# Shaping a minibinder against a four-helix bundle

Our target is a four-helix bundle protein from Flavobacteriaceae. The site brings its N-terminal segment together with its C-terminal helix, mixing hydrophobic side chains with charged ones.

Target sequence: MDYKKLDAWKHGFELVSLIYDETKSYPSEEIYGLVSQMRRSAVSIVSNIAEGSSRNSFKDYYRFIEIAYGSTVELETQVLISIRLGYLKSDSILEEITQLKKLLNGLKRYLKTKF

Our starting minibinder, 94 residues long: MSEEEKEERLEELEEELEEIIEEIERTSGDDEDAKRLIEKMDSLLMSAFQDFRSPTVPEEIAELKEELESEEGNPFAERLIEVVDGIEELIRES

The predicted pose of the binder on its target:
Amino acid sequence: MDYKKLDAWKHGFELVSLIYDETKSYPSEEIYGLVSQMRRSAVSIVSNIAEGSSRNSFKDYYRFIEIAYGSTVELETQVLISIRLGYLKSDSILEEITQLKKLLNGLKRYLKTKF
Amino acid sequence: MSEEEKEERLEELEEELEEIIEEIERTSGDDEDAKRLIEKMDSLLMSAFQDFRSPTVPEEIAELKEELESEEGNPFAERLIEVVDGIEELIRES
Repeated sequence: MDYKKLDAWKHGFELVSLIYDETKSYPSEEIYGLVSQMRRSAVSIVSNIAEGSSRNSFKDYYRFIEIAYGSTVELETQVLISIRLGYLKSDSILEEITQLKKLLNGLKRYLKTKF
Repeated sequence: MSEEEKEERLEELEEELEEIIEEIERTSGDDEDAKRLIEKMDSLLMSAFQDFRSPTVPEEIAELKEELESEEGNPFAERLIEVVDGIEELIRES
């Protein structure tokens, strides 16, 4: 199946753009801190969804979706830190993360039925 | 219907689909049209498990129903339509 059609991948892909856009305004001392970490976490989500979809095993696919979910939780923590520090003022990114978690959990449930 | 009941129904529909797929593979395993149909059915279930409120789900339902209704001589069409209808019912009850 083409991973670009997955709702989880589409939402993750949009989230990458949001993270890159929002982190442009972070203080320069964060370039190698939160900015770098958040962008890495966001890219990791979609990268692992795509990698899982290329595997020949539903069990391997499931493992990659678990990694994507972990990266989503990591990013969520980094967003919460950003809000606490005053770098982010909107919680719309948290809403996108909540939706992405739901999509990834649904995908994990589906894959679990296949092995 | 609670979220738990919806998940249970989706799992029941997936189990029904697996039974149909096993019969298709046993009787028509080399048929490329059958393989494509199986892939579309799996795609629908995968989309529904992620979020059956997504517009992806009714789009996939419409494509599948059109294909299944136009395919003459497919002995599995009625059973596959029943799976699709079951998913459509979840959309209306949510």

All structures and outcomes here are computed, and none has been confirmed by experiment. We compare each mutant with the best design so far, the template. Mutations are always in the binder and come in pairs, so their individual effects are hard to separate.

## The C-terminal helix and the hydrophobic patch

We begin with E7M and D42E. In the binder's first helix, Glu7 rests against target Arg109; in its second, Asp42 forms a salt bridge with target Lys114. The result is a predicted gain, and this becomes the template. Both contacts survive, and binder Glu4 gains a salt bridge to Arg109. Methionine may suit arginine's aliphatic stem, while the longer glutamate may reach the lysine more easily.

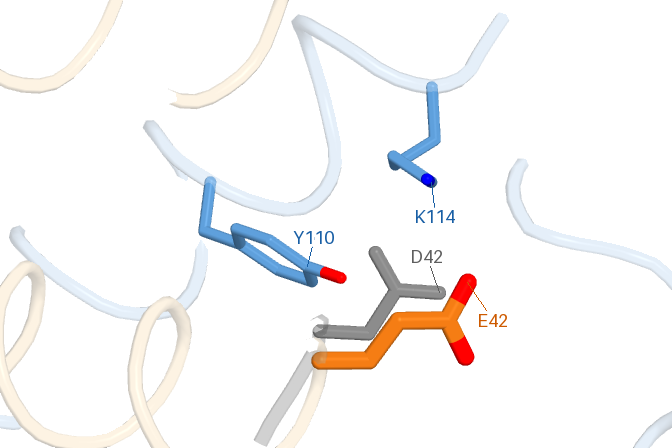
D42E beside target Tyr110 and Lys114, with the old side chain gray, the new one orange and target residues blue. Dashes in these pictures mark polar contacts in a single prediction; the discussion ignores those that don't recur across predictions.

Next come E4Y and Q50Y. Binder Glu4 has that new salt bridge, while Gln50, in the second helix, lies against target Leu107 and hydrogen-bonds to the backbone of Asp7 and Ala8. Computed binding falls sharply. No reliable pose emerges, so we can only suspect the missing charge or a ring too bulky for position 50.

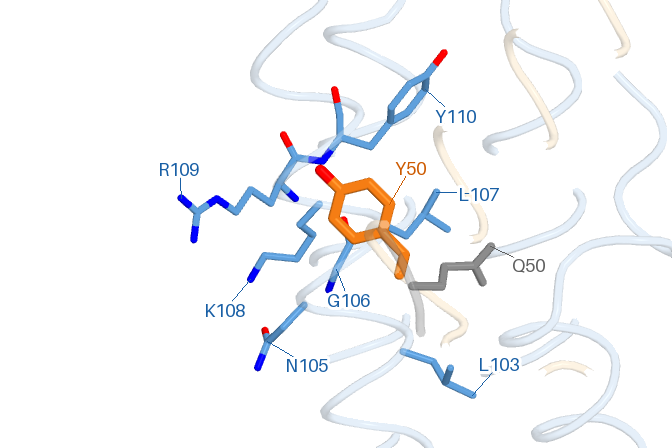
Q50Y laid onto the template's pose, near target Leu103, Gly106 and Leu107.

Now take M46F with Q50M. Binder Met46 sits one turn from Gln50, among target Met1, Leu6, Leu107 and Tyr110. The calculation strongly disfavors the pair, again without settling on a pose. A rigid ring may fit poorly where methionine can bend, though Gln50's hydrogen bonds are also removed.

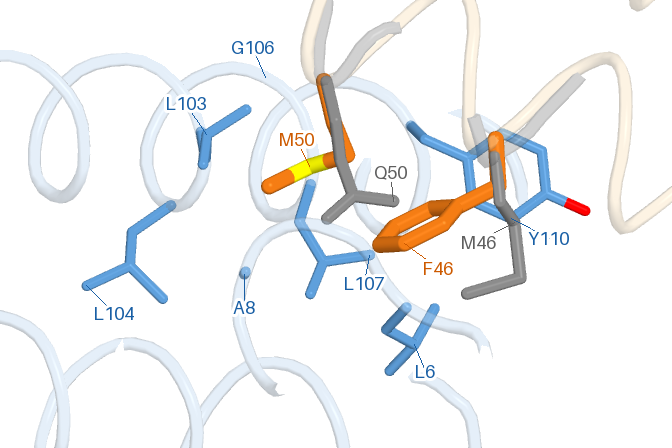
M46F and Q50M laid onto the template's pose, near target Leu6, Leu107 and Tyr110.

Consider E14A and S47N. Binder Glu14 contacts target Tyr110 and pairs with Lys114, while Ser47 has no lasting contact. Computed binding goes up, and we carry both forward. Ala14 only grazes the target, but Asn47 hydrogen-bonds to the backbone of target Lys5 and Asp7. Those bonds may outweigh the lost salt bridge and Gln50's lost bond to Asp7.

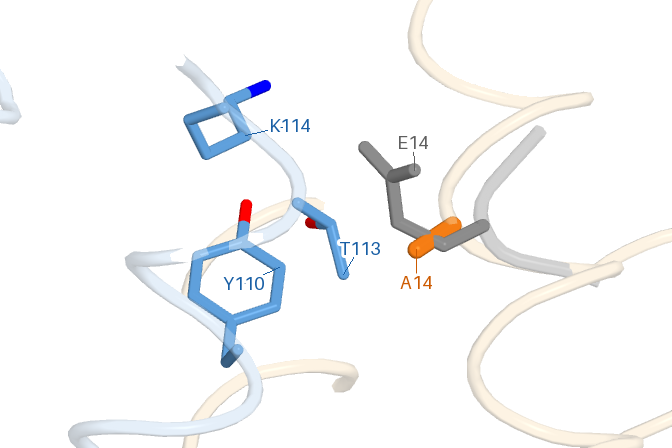
E14A beside target Tyr110, Thr113 and Lys114.

E4L and E8I change the binder's first helix, where Glu4 pairs with target Arg109 and Glu8 brushes it. We get a large predicted loss. Neither new residue holds a contact, and binder Met7 and Glu11 lose Arg109 too. The acids probably help hold this helix against the arginine.

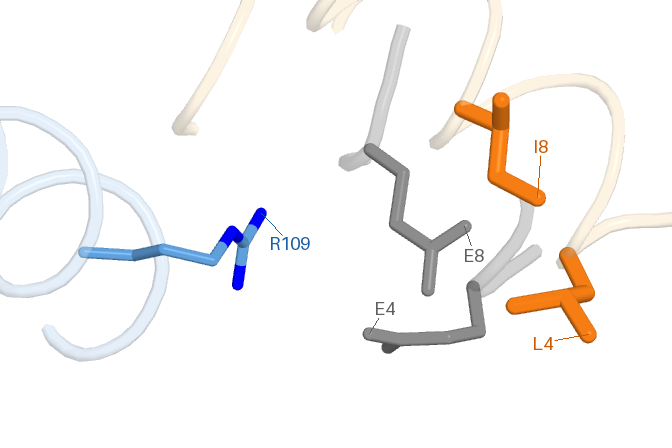
E4L and E8I near target Arg109.

## Around the target's N-terminus

Here we combine S43M and Q50M. Binder Ser43 scarcely reaches target Met1 and Lys5; Gln50 contacts Leu103, Leu107 and the Ala8 backbone. The calculation favors this mutant, our new template. Met43 lies against target Met1, Lys5 and Leu6, and Met50 spans Leu6, Asp7, Ala8, Leu103 and Leu107. Flexible, nonpolar chains plausibly fill these surfaces better. Since Q50M is accommodated here, M46F becomes the likelier cause of the earlier loss, although the template has changed.

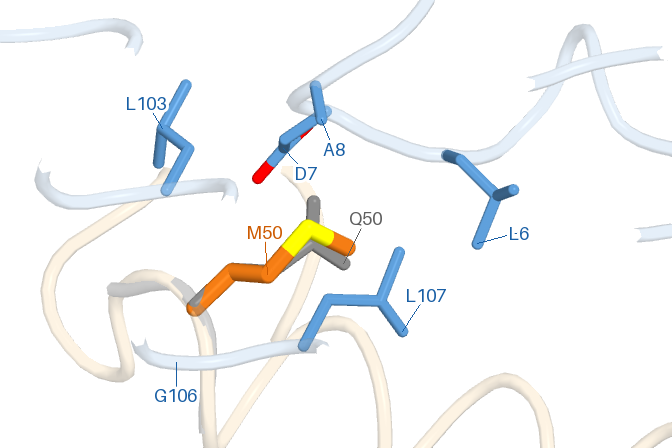
Q50M among target Leu6, Asp7, Ala8, Leu103 and Leu107.

With E11D and L45E, we alter binder Glu11, which pairs with target Arg109, and Leu45, which leans on Tyr110. Computed binding goes down. Both contacts persist, but binder Glu4 loses its salt bridge. The shorter acid may shift the arginine, and glutamate is probably a poorer neighbor for the ring than leucine.

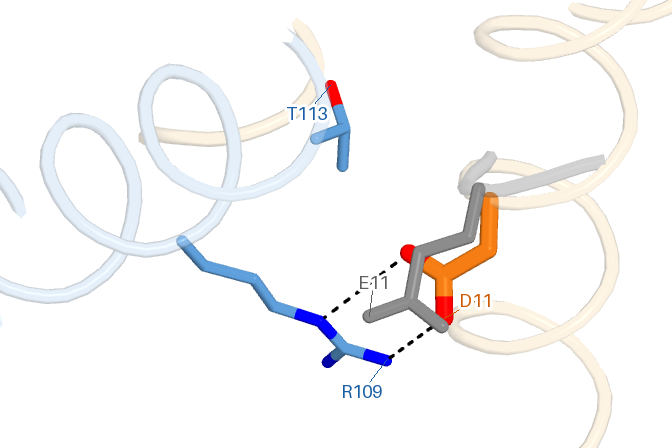
E11D near target Arg109 and Thr113.

What about E18K and N47D? Binder Glu18 forms a salt bridge with target Lys114, and Asn47 bonds to the N-terminal backbone. The predicted loss is large. Lys18 makes only glancing contact, while Asp47 gives up the backbone bonds and sits near target Asp7. Both mutations bring like charges together, which probably explains the drop.

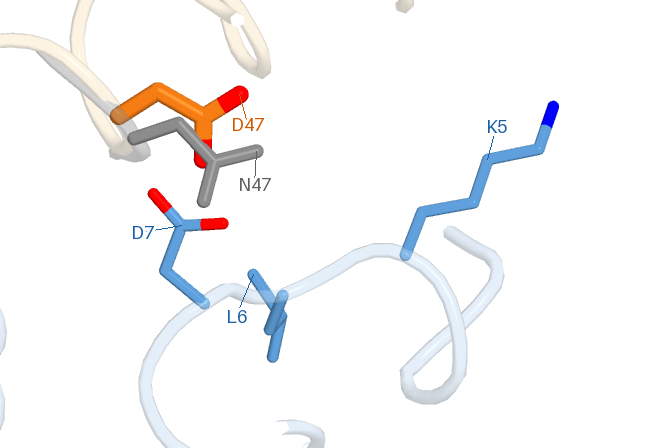
N47D beside target Lys5, Leu6 and Asp7.

## Lys114 and the central contacts

E42K and D51G replace binder Glu42, a partner of target Lys114, and loop residue Asp51, which skims Gln99, Lys102 and Leu103. This pair is heavily disfavored by the calculation. The salt bridge disappears, Gly51 holds no contact, and binder Ser54 and Thr56 lose their hydrogen bonds to target Asp7. Charge reversal and a looser loop could each contribute.

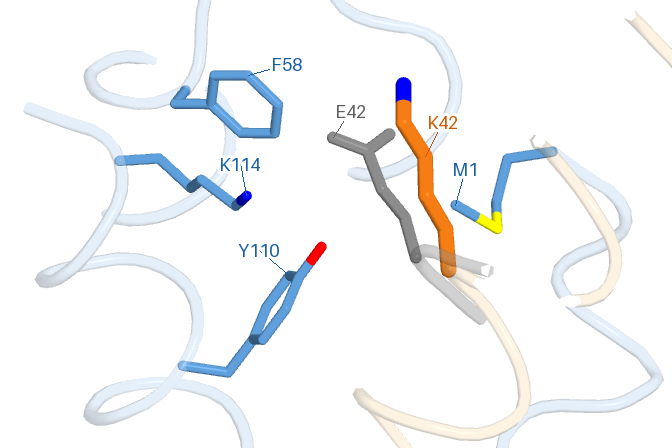
E42K near target Met1, Phe58, Tyr110 and Lys114.

In E18L with E42M, we change both binder glutamates that pair with target Lys114. Computed binding drops steeply. Leu18 hardly meets the lysine, and Met42 contacts target Phe58 instead. That hydrophobic contact seems a poor exchange for the salt bridges.

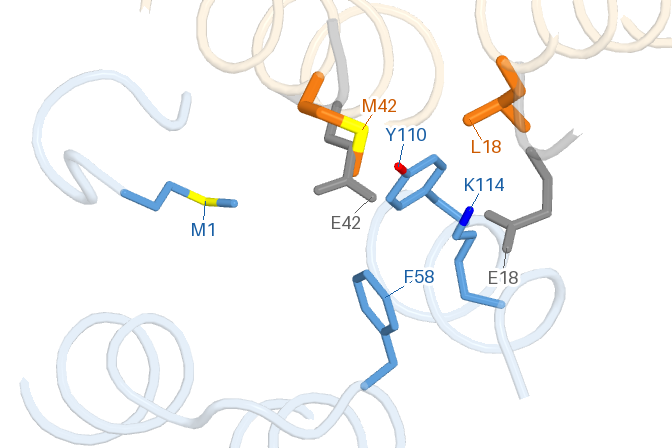
E18L and E42M with target Phe58, Tyr110 and Lys114.

We turn to M50H and T56Y. Binder Met50 covers the patch around target Leu6 and Leu107, and Thr56, in the third helix, hydrogen-bonds to Asp7. A large predicted loss follows, with no dependable pose. Histidine may be too polar and rigid for the patch, or tyrosine too long to replace threonine.

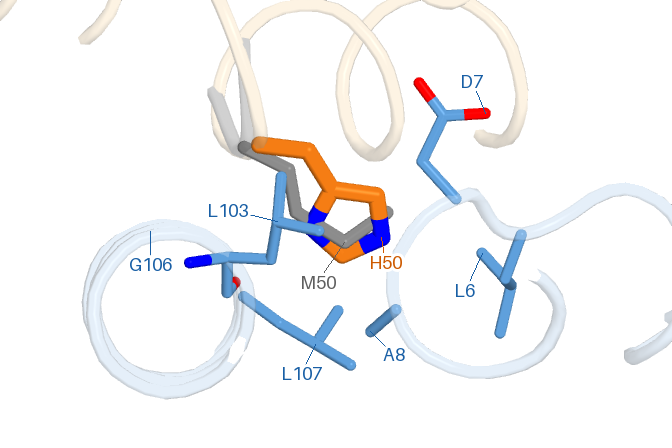
M50H with target Leu6, Asp7, Ala8, Leu103 and Leu107.

Now pair E8A with E42M. Binder Glu8 only brushes target Arg109, whereas Glu42 pairs with Lys114. The calculation disfavors this mutant. Ala8 holds no contact, Met42 lies against target Met1 and Phe58, and binder Glu4 loses Arg109. The drop is milder than with E18L, suggesting that Glu18 is worth keeping.

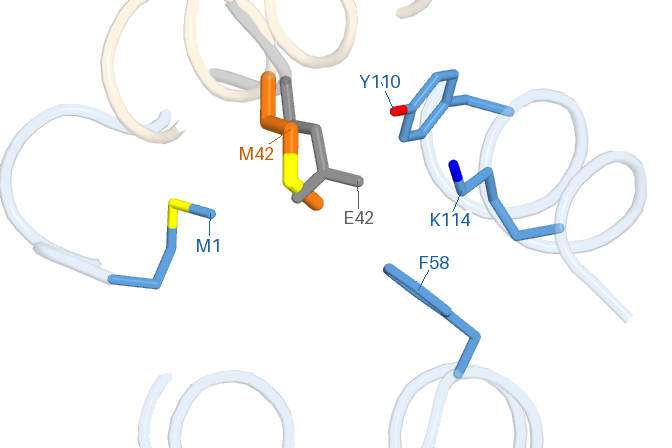
E42M among target Met1, Phe58, Tyr110 and Lys114.

## Asp7 and the neighboring leucines

M50L and T56H revisit binder Met50, on the leucine patch, and Thr56, bonded to target Asp7. Computed binding goes far down. Leu50 retains only target Leu107, His56 has no stable contact, and binder Met43 loses Lys5 and Leu6. Leucine is hydrophobic, but its branched shape may lack methionine's reach.

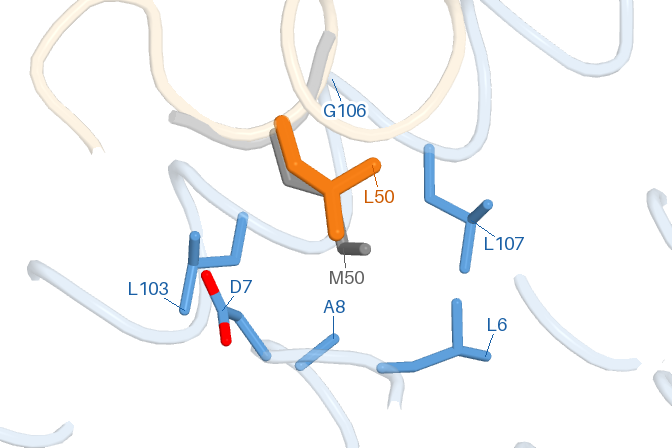
M50L near target Leu6, Ala8, Leu103 and Leu107.

Next are D51E and E60P. Binder Asp51 lightly touches target Gln99, Lys102 and Leu103, and Glu60, in the third helix, grazes Lys5. We see a substantial predicted loss. Glu51 presses against target Leu103 and the like-charged Asp7, which loses its bonds to binder Ser54 and Thr56. Repulsion is plausible, and Pro60, out of contact, may distort its helix.

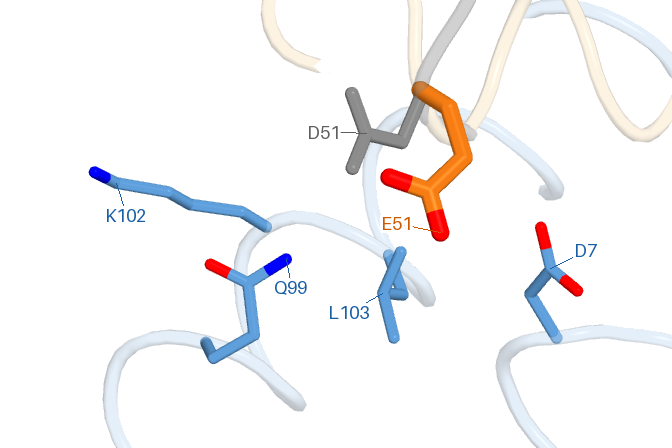
D51E near target Asp7, Gln99, Lys102 and Leu103.

Take N47V and F49M. Binder Asn47 bonds to the backbone of target Lys5 and Asp7, while Phe49 rests on Arg109 and Tyr110. The calculation comes out strongly against them. Valine's side chain cannot make those bonds, and Met49 keeps only Tyr110. A flat ring probably covers this surface better.

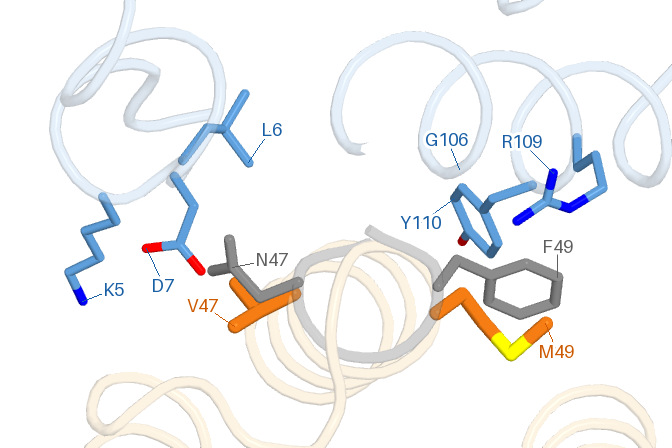
N47V and F49M with target Lys5, Asp7, Arg109 and Tyr110.

M43K and F49L replace binder Met43, lying on target Met1, Lys5 and Leu6, and that same Phe49. Computed binding falls a long way, and the pose is unresolved. Lysine may be repelled by target Lys5, and leucine may cover too little, but we have no contacts to check.

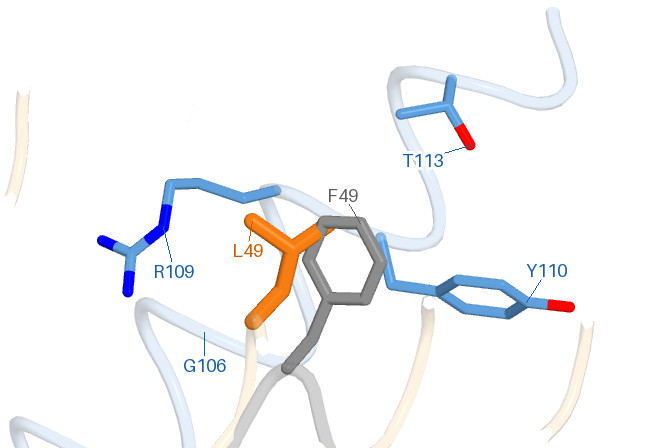
F49L near target Gly106, Arg109, Tyr110 and Thr113.

## Both ends of the second helix's contact face

With E42M and M50T, we change a binder partner of target Lys114 and the methionine on the leucine patch. The outcome is a large predicted loss. Met42 again meets target Met1 and Phe58, while Thr50 touches Leu103, Gly106 and Leu107 but misses the N-terminal segment. Since E42M costs less alongside E8A, threonine's short reach probably adds to the drop.

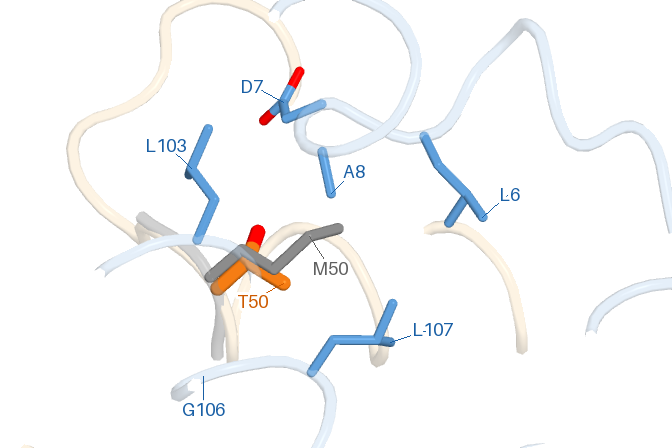
M50T among target Leu6, Ala8, Leu103, Gly106 and Leu107.

Consider E42F and S54H. Binder Glu42 pairs with target Lys114, and loop residue Ser54 hydrogen-bonds to Asp7. The mutant is strongly disfavored by the calculation. His54 keeps that bond, but Phe42 only skims target Tyr110 and Lys114. The missing salt bridge is the clearer suspect, though histidine's bulk could matter too.

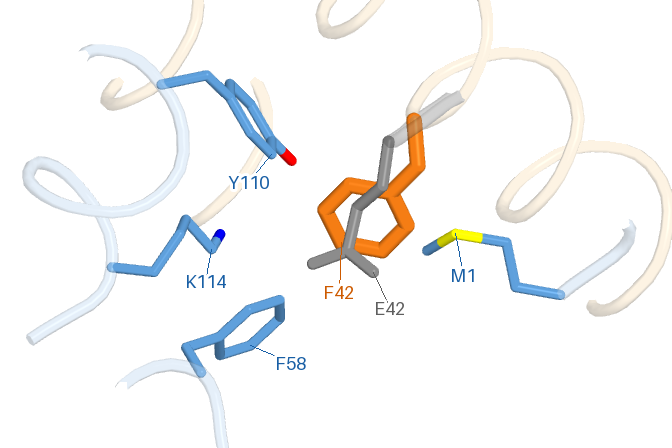
E42F near target Met1, Phe58, Tyr110 and Lys114.

## What this target wants

The best design is the template carrying E7M, E14A, D42E, S43M, S47N and Q50M. Its predicted binding is far better than the starting design's, and its interface is modelled with confidence.

Final sequence: MSEEEKMERLEELAEELEEIIEEIERTSGDDEDAKRLIEKMEMLLMNAFMDFRSPTVPEEIAELKEELESEEGNPFAERLIEVVDGIEELIRES

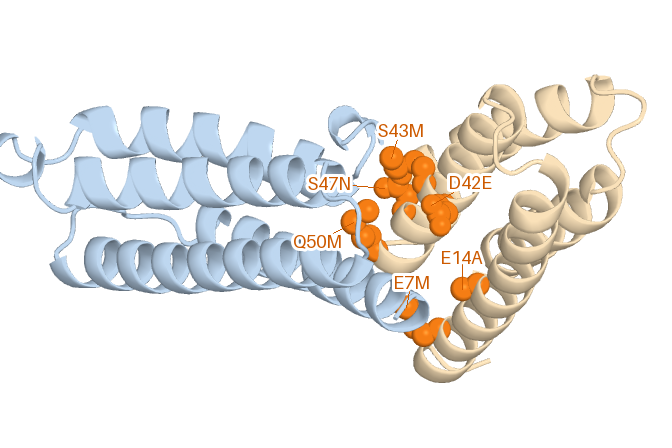
The final complex, with the target pale blue, the binder pale orange and side chains that differ from the start as orange spheres.

The predictions favor a hydrophobic center on the binder's second helix. Flexible methionines at 43, 46 and 50 cover the target's N-terminal segment and the patch around Leu107, while Leu45 and aromatic Phe49 rest on target Tyr110.

Around that center, they favor neutral hydrogen-bonding side chains: binder Asn47 for the target backbone, and small Ser54 and Thr56 for target Asp7. At the edges they favor glutamates, at binder positions 4 and 11 for target Arg109 and at 18 and 42 for Lys114. Methionine at binder position 7 and alanine at 14 are accommodated.

Allowing for the paired mutations, the predictions argue against rings at binder positions 46 and 50, shorter or branched replacements for Met50, acids crowding target Asp7, lysines facing target lysines, and trading those edge glutamates for hydrophobic side chains.